# Fitting a nanobody to a helix-turn-helix protein

How does a binder cover a patch of greasy side chains while accommodating the polar and charged groups around it? That is the problem posed by this helix-turn-helix protein from Actinocrispum wychmicini, where isoleucine, leucine and valine sit among serine, asparagine and arginine.

The target, possibly one domain of the full protein: MRWWPVSIEAIRWALNAAPIPRDRRDASSLAVVLVGLANHADPDGRNAFPSLARLAQYTRLSERSIRYALRELEKLDLIQGSDPDIVAAYVKRADRRPNGYDLAMHRHDCGQSG

The starting nanobody: QVQLVETGGGLVQAGGSLRLSCAASGNISSMFFLGWYRQAPGKQRELVAAILIGGRIAYADSVQGRFTISRDNAKNAVYLQMNSLTPEDTAVYFCNAISLSASRGGGIYDYWGQGTQVTVSS

Backbone model:
Amino acid sequence: MRWWPVSIEAIRWALNAAPIPRDRRDASSLAVVLVGLANHADPDGRNAFPSLARLAQYTRLSERSIRYALRELEKLDLIQGSDPDIVAAYVKRADRRPNGYDLAMHRHDCGQSG
Amino acid sequence: QVQLVETGGGLVQAGGSLRLSCAASGNISSMFFLGWYRQAPGKQRELVAAILIGGRIAYADSVQGRFTISRDNAKNAVYLQMNSLTPEDTAVYFCNAISLSASRGGGIYDYWGQGTQVTVSS
Repeated sequence: MRWWPVSIEAIRWALNAAPIPRDRRDASSLAVVLVGLANHADPDGRNAFPSLARLAQYTRLSERSIRYALRELEKLDLIQGSDPDIVAAYVKRADRRPNGYDLAMHRHDCGQSG
Repeated sequence: QVQLVETGGGLVQAGGSLRLSCAASGNISSMFFLGWYRQAPGKQRELVAAILIGGRIAYADSVQGRFTISRDNAKNAVYLQMNSLTPEDTAVYFCNAISLSASRGGGIYDYWGQGTQVTVSS
């Protein structure tokens, strides 16, 4: 299995700059899942395709909670689906192919410090 | 609650080596992120090296091949071996740890040390 280089830029964006509304009850779960995706993004923040089981291992959230968080992150425009042809090039078995996500790393909270 | 204390900084001549240590007051074996940042005078703090949960390791391009991050879970310690140092490596180096909590009041807990000065003379 080929490993992406870890993108320090994606990790830092997810931790410090991504505009997750702080007043949401699920803000911590969204942040945790976003950081988990960033751990698998390529250097430009694209093509993160960890399995739900791997994200559950990292975040200590259930797979159901992770699916919910991914959906909410998409609604917030913090992630979007990757090109499925790129994911297919790296995971040949379609029945084991996770969804791929691109991080919206150019989005920033204008009022966010740090 | 985790406290981090850095040691091993100092003055070194260009081409030399230093080993930074970060002692943690708590268990680091389950941390999502263990890392070293540095801040040079007049610059923003930048990530230098990290160990992520699952064992993945990342380095900034400027230190790749010269620096090695490692940890010792039994001693609750994180290390940064710095070789082939240049004056551009002069900075305060900070240990950072991030834990993730699944509890209802949980989230991302971000811990920082006070920093240790590294000065590389020409």

All structures and outcomes here come from computation, not from experiment. Numbering runs sequentially along each chain rather than by an antibody scheme, and residues belong to the nanobody unless marked as the target's. Each mutant is made from the running best, initially the starting design, and compared with it.

## CDR1 and CDR3 against the helices

F32Y/I98V/G107S alters two loops. In CDR1, F32 rests on target V35 and Y58; in CDR3, I98 meets target L15 and G107 grazes target S28 and V32. Predicted affinity falls. No reliable pose emerges, so the loss cannot be traced to one replacement.

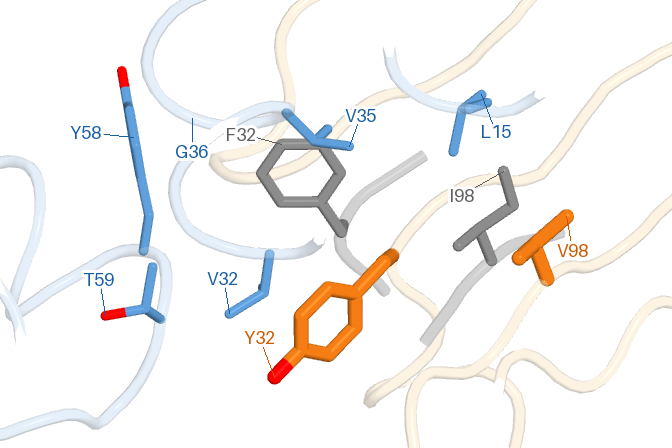
F32Y and I98V near target L15, V35 and Y58, with old side chains gray, new ones orange and target residues blue. In every panel, a dashed line is a polar contact in that particular model; a bond that most other predictions lack is treated as absent in the text.

F32W/L100T/G107R enlarges positions 32 and 107 and puts threonine in place of L100, which lies against target V32. The calculation disfavors it and leaves the pose uncertain. Crowding and lost hydrophobic contact are both plausible causes.

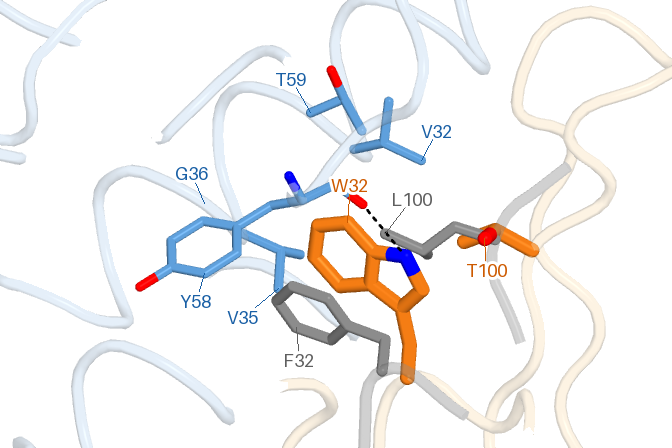
F32W and L100T near target V32, V35 and Y58.

F32I/I98L/G106A reshapes the side chains facing target V35, Y58 and L15, and adds a methyl to G106, whose backbone hydrogen-bonds to target S28. Predicted affinity drops, with no dependable structure. Staying hydrophobic is apparently not enough.

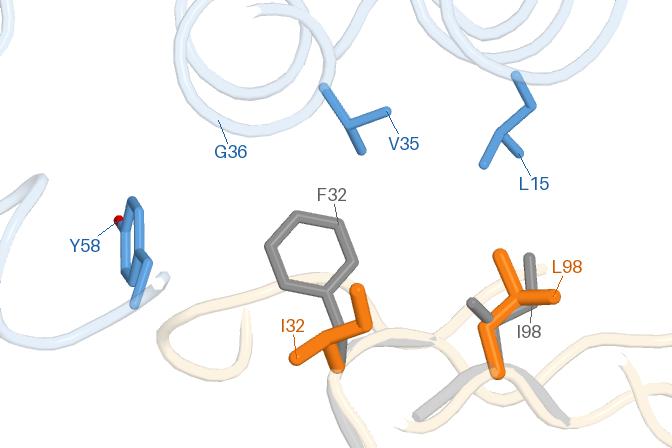
F32I and I98L, overlaid on the earlier pose, near target L15, V35 and Y58.

F33R acts alone on a ring that sits against target I11. It is disfavored by the calculation. The arginine cannot be placed with confidence, but its charge probably suits this nonpolar spot poorly.

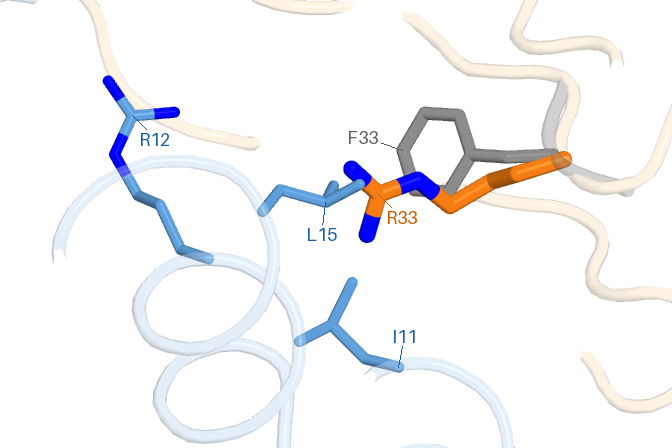
F33R, overlaid on the earlier pose, near target I11, R12 and L15.

L52G/I98L/A102H changes the residues touching target V6 and N39 (L52), L15 (I98) and R60 (A102). Predicted affinity falls and the pose is unresolved. Removing the leucine side chain may leave a cavity, though its effect is not isolated.

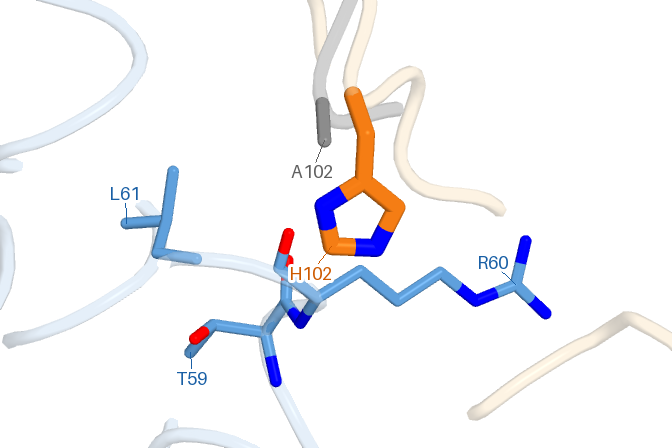
A102H, overlaid on the earlier pose, near target T59, R60 and L61.

I108D puts an acid where isoleucine contacts target L15 and A31. The calculation disfavors it, offering no trustworthy pose. Burying a carboxylate among hydrocarbons is the likely cost. The starting design remains the running best.

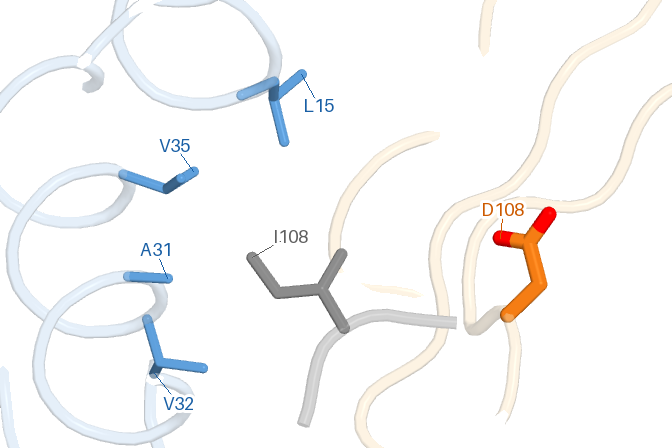
I108D, overlaid on the earlier pose, near target L15, A31, V32 and V35.

## CDR2 and the target's N-terminal segment

L52I moves a branch point in the side chain touching target V6 and N39. Predicted affinity rises, making this the running best. I52 keeps the contact with target V6, although A58 loses its own. Elsewhere, F32 reaches target I11, L100 reaches target V35, and A102 gains a backbone hydrogen bond to target S29. The new shape may let neighboring loops seat more closely.

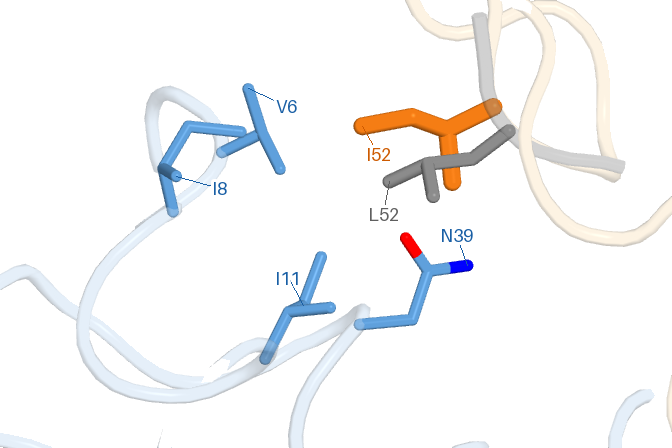
L52I near target V6, I8, I11 and N39.

R56G/I57T/S101D shifts the charge. R56 lies against target V6 and the similarly charged R2, and hydrogen-bonds to the backbone of target W4 and N39. I57 has no steady partner, while S101 brushes target S28 and V32. The calculation favors the trio, which is carried forward. G56 and T57 hardly touch the target, but D101 forms a salt bridge with target R60, and R104 no longer sits close to target R25. Better charge matching may outweigh the lost hydrogen bonds, though no single replacement can be credited.

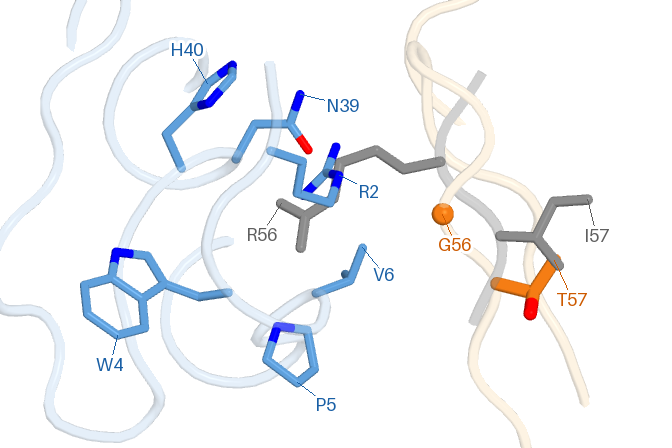
R56G and I57T near target R2, W4, V6 and N39.

## The hydrophobic center and its edges

L100Y introduces a phenol where leucine lies across target V32 and V35. Predicted affinity falls sharply. With no reliable pose, the best guess is that tyrosine is too bulky here.

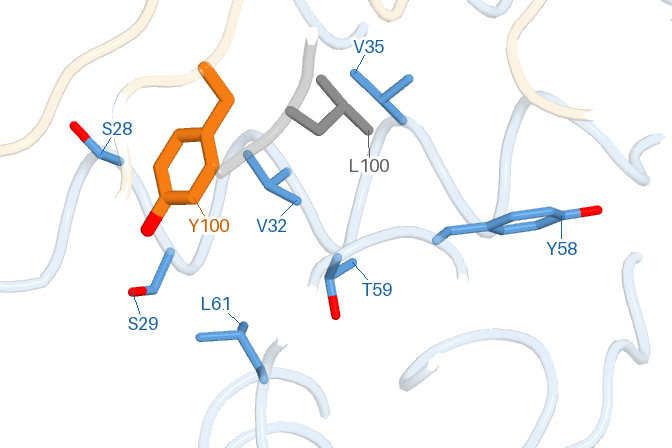
L100Y near target V32, V35, Y58 and L61.

F33D/A58I/D101E alters two neighbors of target I8, which F33 now only grazes and A58 rests against, and lengthens the acid paired with target R60. It is strongly disfavored by the calculation, and its placement is uncertain. Charge at position 33 is again a suspect, alongside crowding at 58.

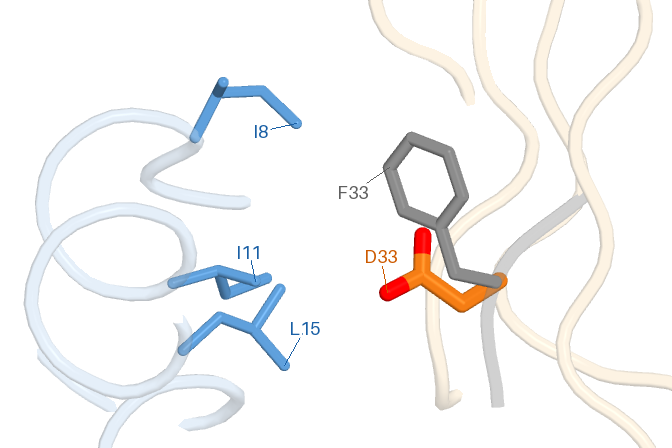
F33D, overlaid on the earlier pose, near target I8, I11 and L15.

S30Y/F33Y/G56R enlarges three lightly engaged residues: S30 near target R60, F33 near target I8, and G56 near target R2 and V6. A large fall in predicted affinity follows, without a credible pose. Restoring arginine could revive repulsion from target R2, but either tyrosine might also contribute.

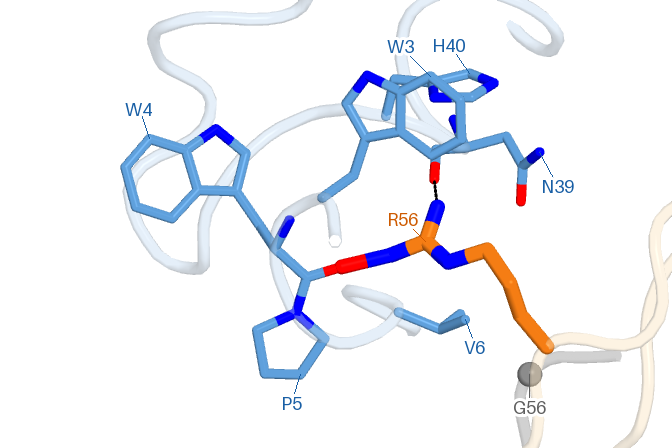
G56R near target W3, W4, V6 and N39.

F32A/T57Y/L100T trims F32, now against target I11, V35 and N39, and L100, against target V32 and V35. It also enlarges T57, which skims target V6. The calculation heavily disfavors it. No pose is dependable, but stripping hydrophobic cover from target V35 is a plausible cause.

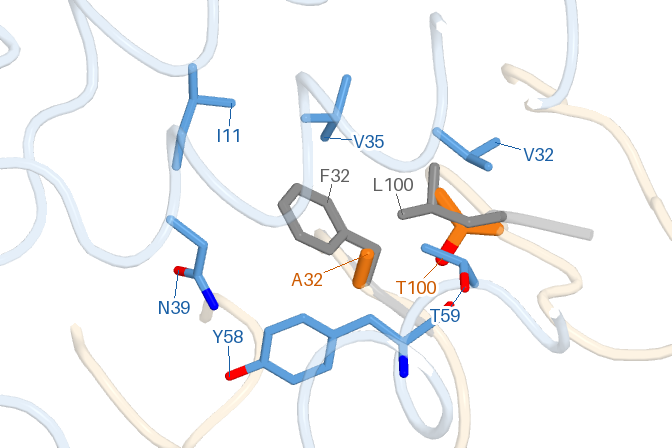
F32A and L100T, overlaid on the earlier pose, near target I11, V32, V35 and N39.

I53S shrinks a residue that leans on target Y58 and makes backbone hydrogen bonds to target R2 and N39. Predicted affinity declines. Serine keeps those contacts, while F32 loses target I11 and A102 gains target V32. The contacts do not clearly explain the result.

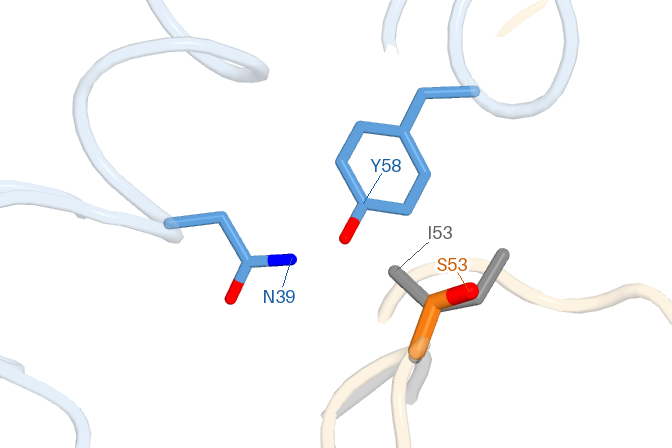
I53S near target N39 and Y58.

## The CDR3 tip

G106S adds a side chain to a glycine that now only brushes target S28. The calculation favors it, and it joins the running best. S106 itself just skims target S28 and A31, but A102 gains a backbone hydrogen bond to target S28 and contact with target V32. The D101 salt bridge disappears, as does a backbone bond from G105 to target S28. Any benefit seems indirect, perhaps through a resettled loop.

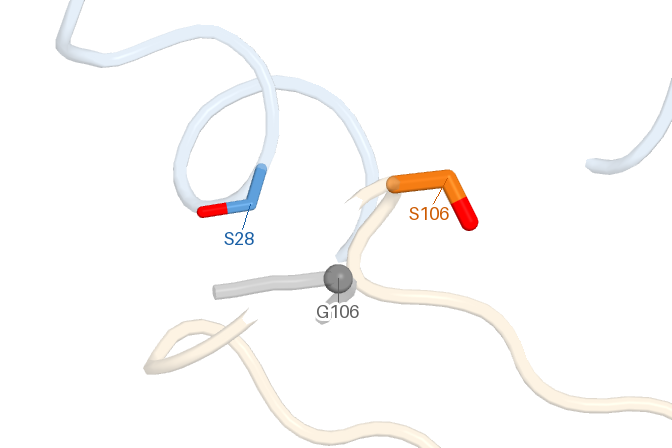
G106S beside target S28.

## The CDR1 aromatic pair

F32K places a charge where the ring meets target I11, V35 and N39. Predicted affinity plunges, and no convincing pose is found. Losing the ring and burying an amine probably both hurt, consistent with the lower predictions for every other mutant lacking F32.

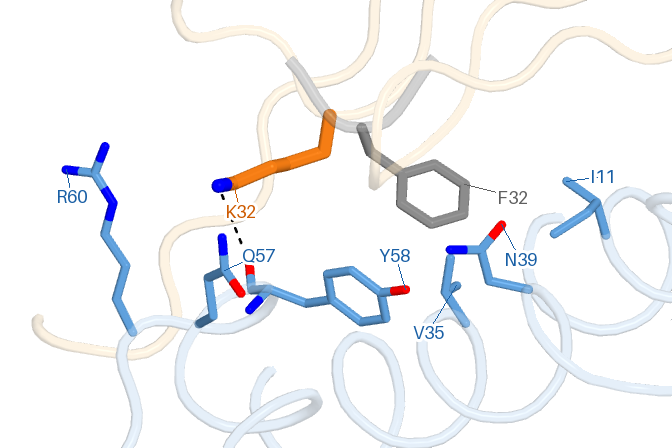
F32K near target I11, V35, N39 and Y58.

F33W/I52V/R104P spans all three loops. F33 grazes target I8, I52 contacts target V6 and I11, and R104 brushes target S28. Predicted affinity rises, and all three replacements are kept. W33 lies against target I8 and I11, V52 meets target V6 and N39, and P104 lightly touches target R25 and S28. S103 and S106 gain backbone hydrogen bonds to target S28, while A102 loses its own. The smaller valine may make room for the indole while proline stiffens CDR3, but their contributions cannot be separated.

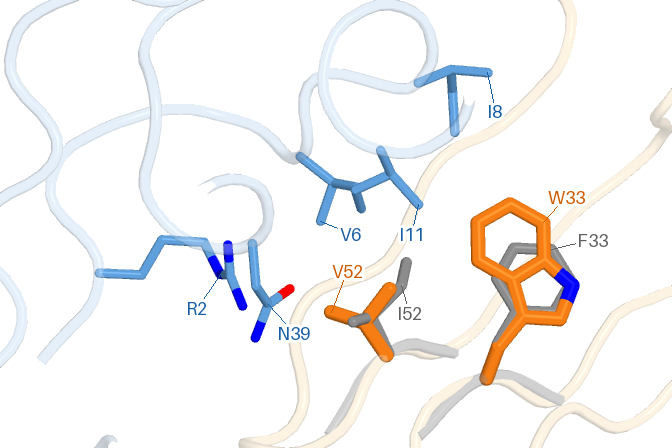
F33W and I52V near target V6, I8, I11 and N39.

## What this target wants

The best design overall carries F33W/L52V/R56G/I57T/S101D/R104P/G106S. Its predicted affinity is far above the starting design's, and its interface is modelled with confidence.

Its sequence: QVQLVETGGGLVQAGGSLRLSCAASGNISSMFWLGWYRQAPGKQRELVAAIVIGGGTAYADSVQGRFTISRDNAKNAVYLQMNSLTPEDTAVYFCNAISLDASPGSGIYDYWGQGTQVTVSS

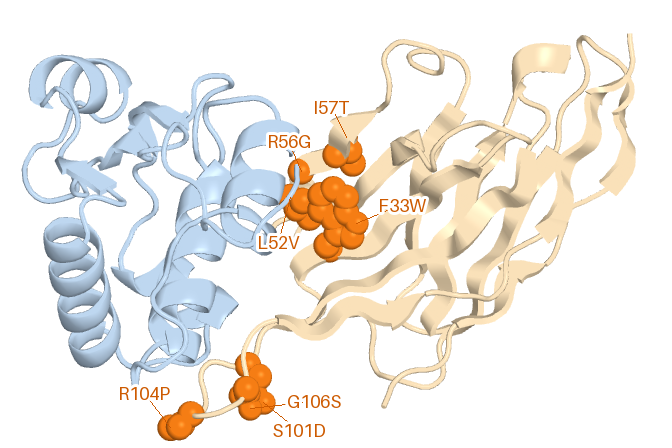
The final complex, with the target pale blue, the nanobody pale orange and side chains that differ from the start as orange spheres.

The predictions favor a closely fitted hydrophobic center. Phenylalanine at 32 covers target I11, V35 and N39, leucine at 100 spans target V32 and V35, and isoleucines at 98 and 108 meet target L15. Position 33 suits a largely nonpolar ring, with tryptophan joining L47 and A58 around target I8. In CDR2, the preference is for a beta-branched hydrophobe at 52, and for isoleucine over serine at 53, beside target Y58.

At the rim, the predictions favor less positive charge near the target's arginines, and a CDR3 tip of small residues that offers backbone hydrogen bonds to target S28. A salt bridge to target R60 appears dispensable. They argue against charges at 32, 33 or 108, against tyrosine at 100, and against combinations that strip away the central hydrophobic side chains.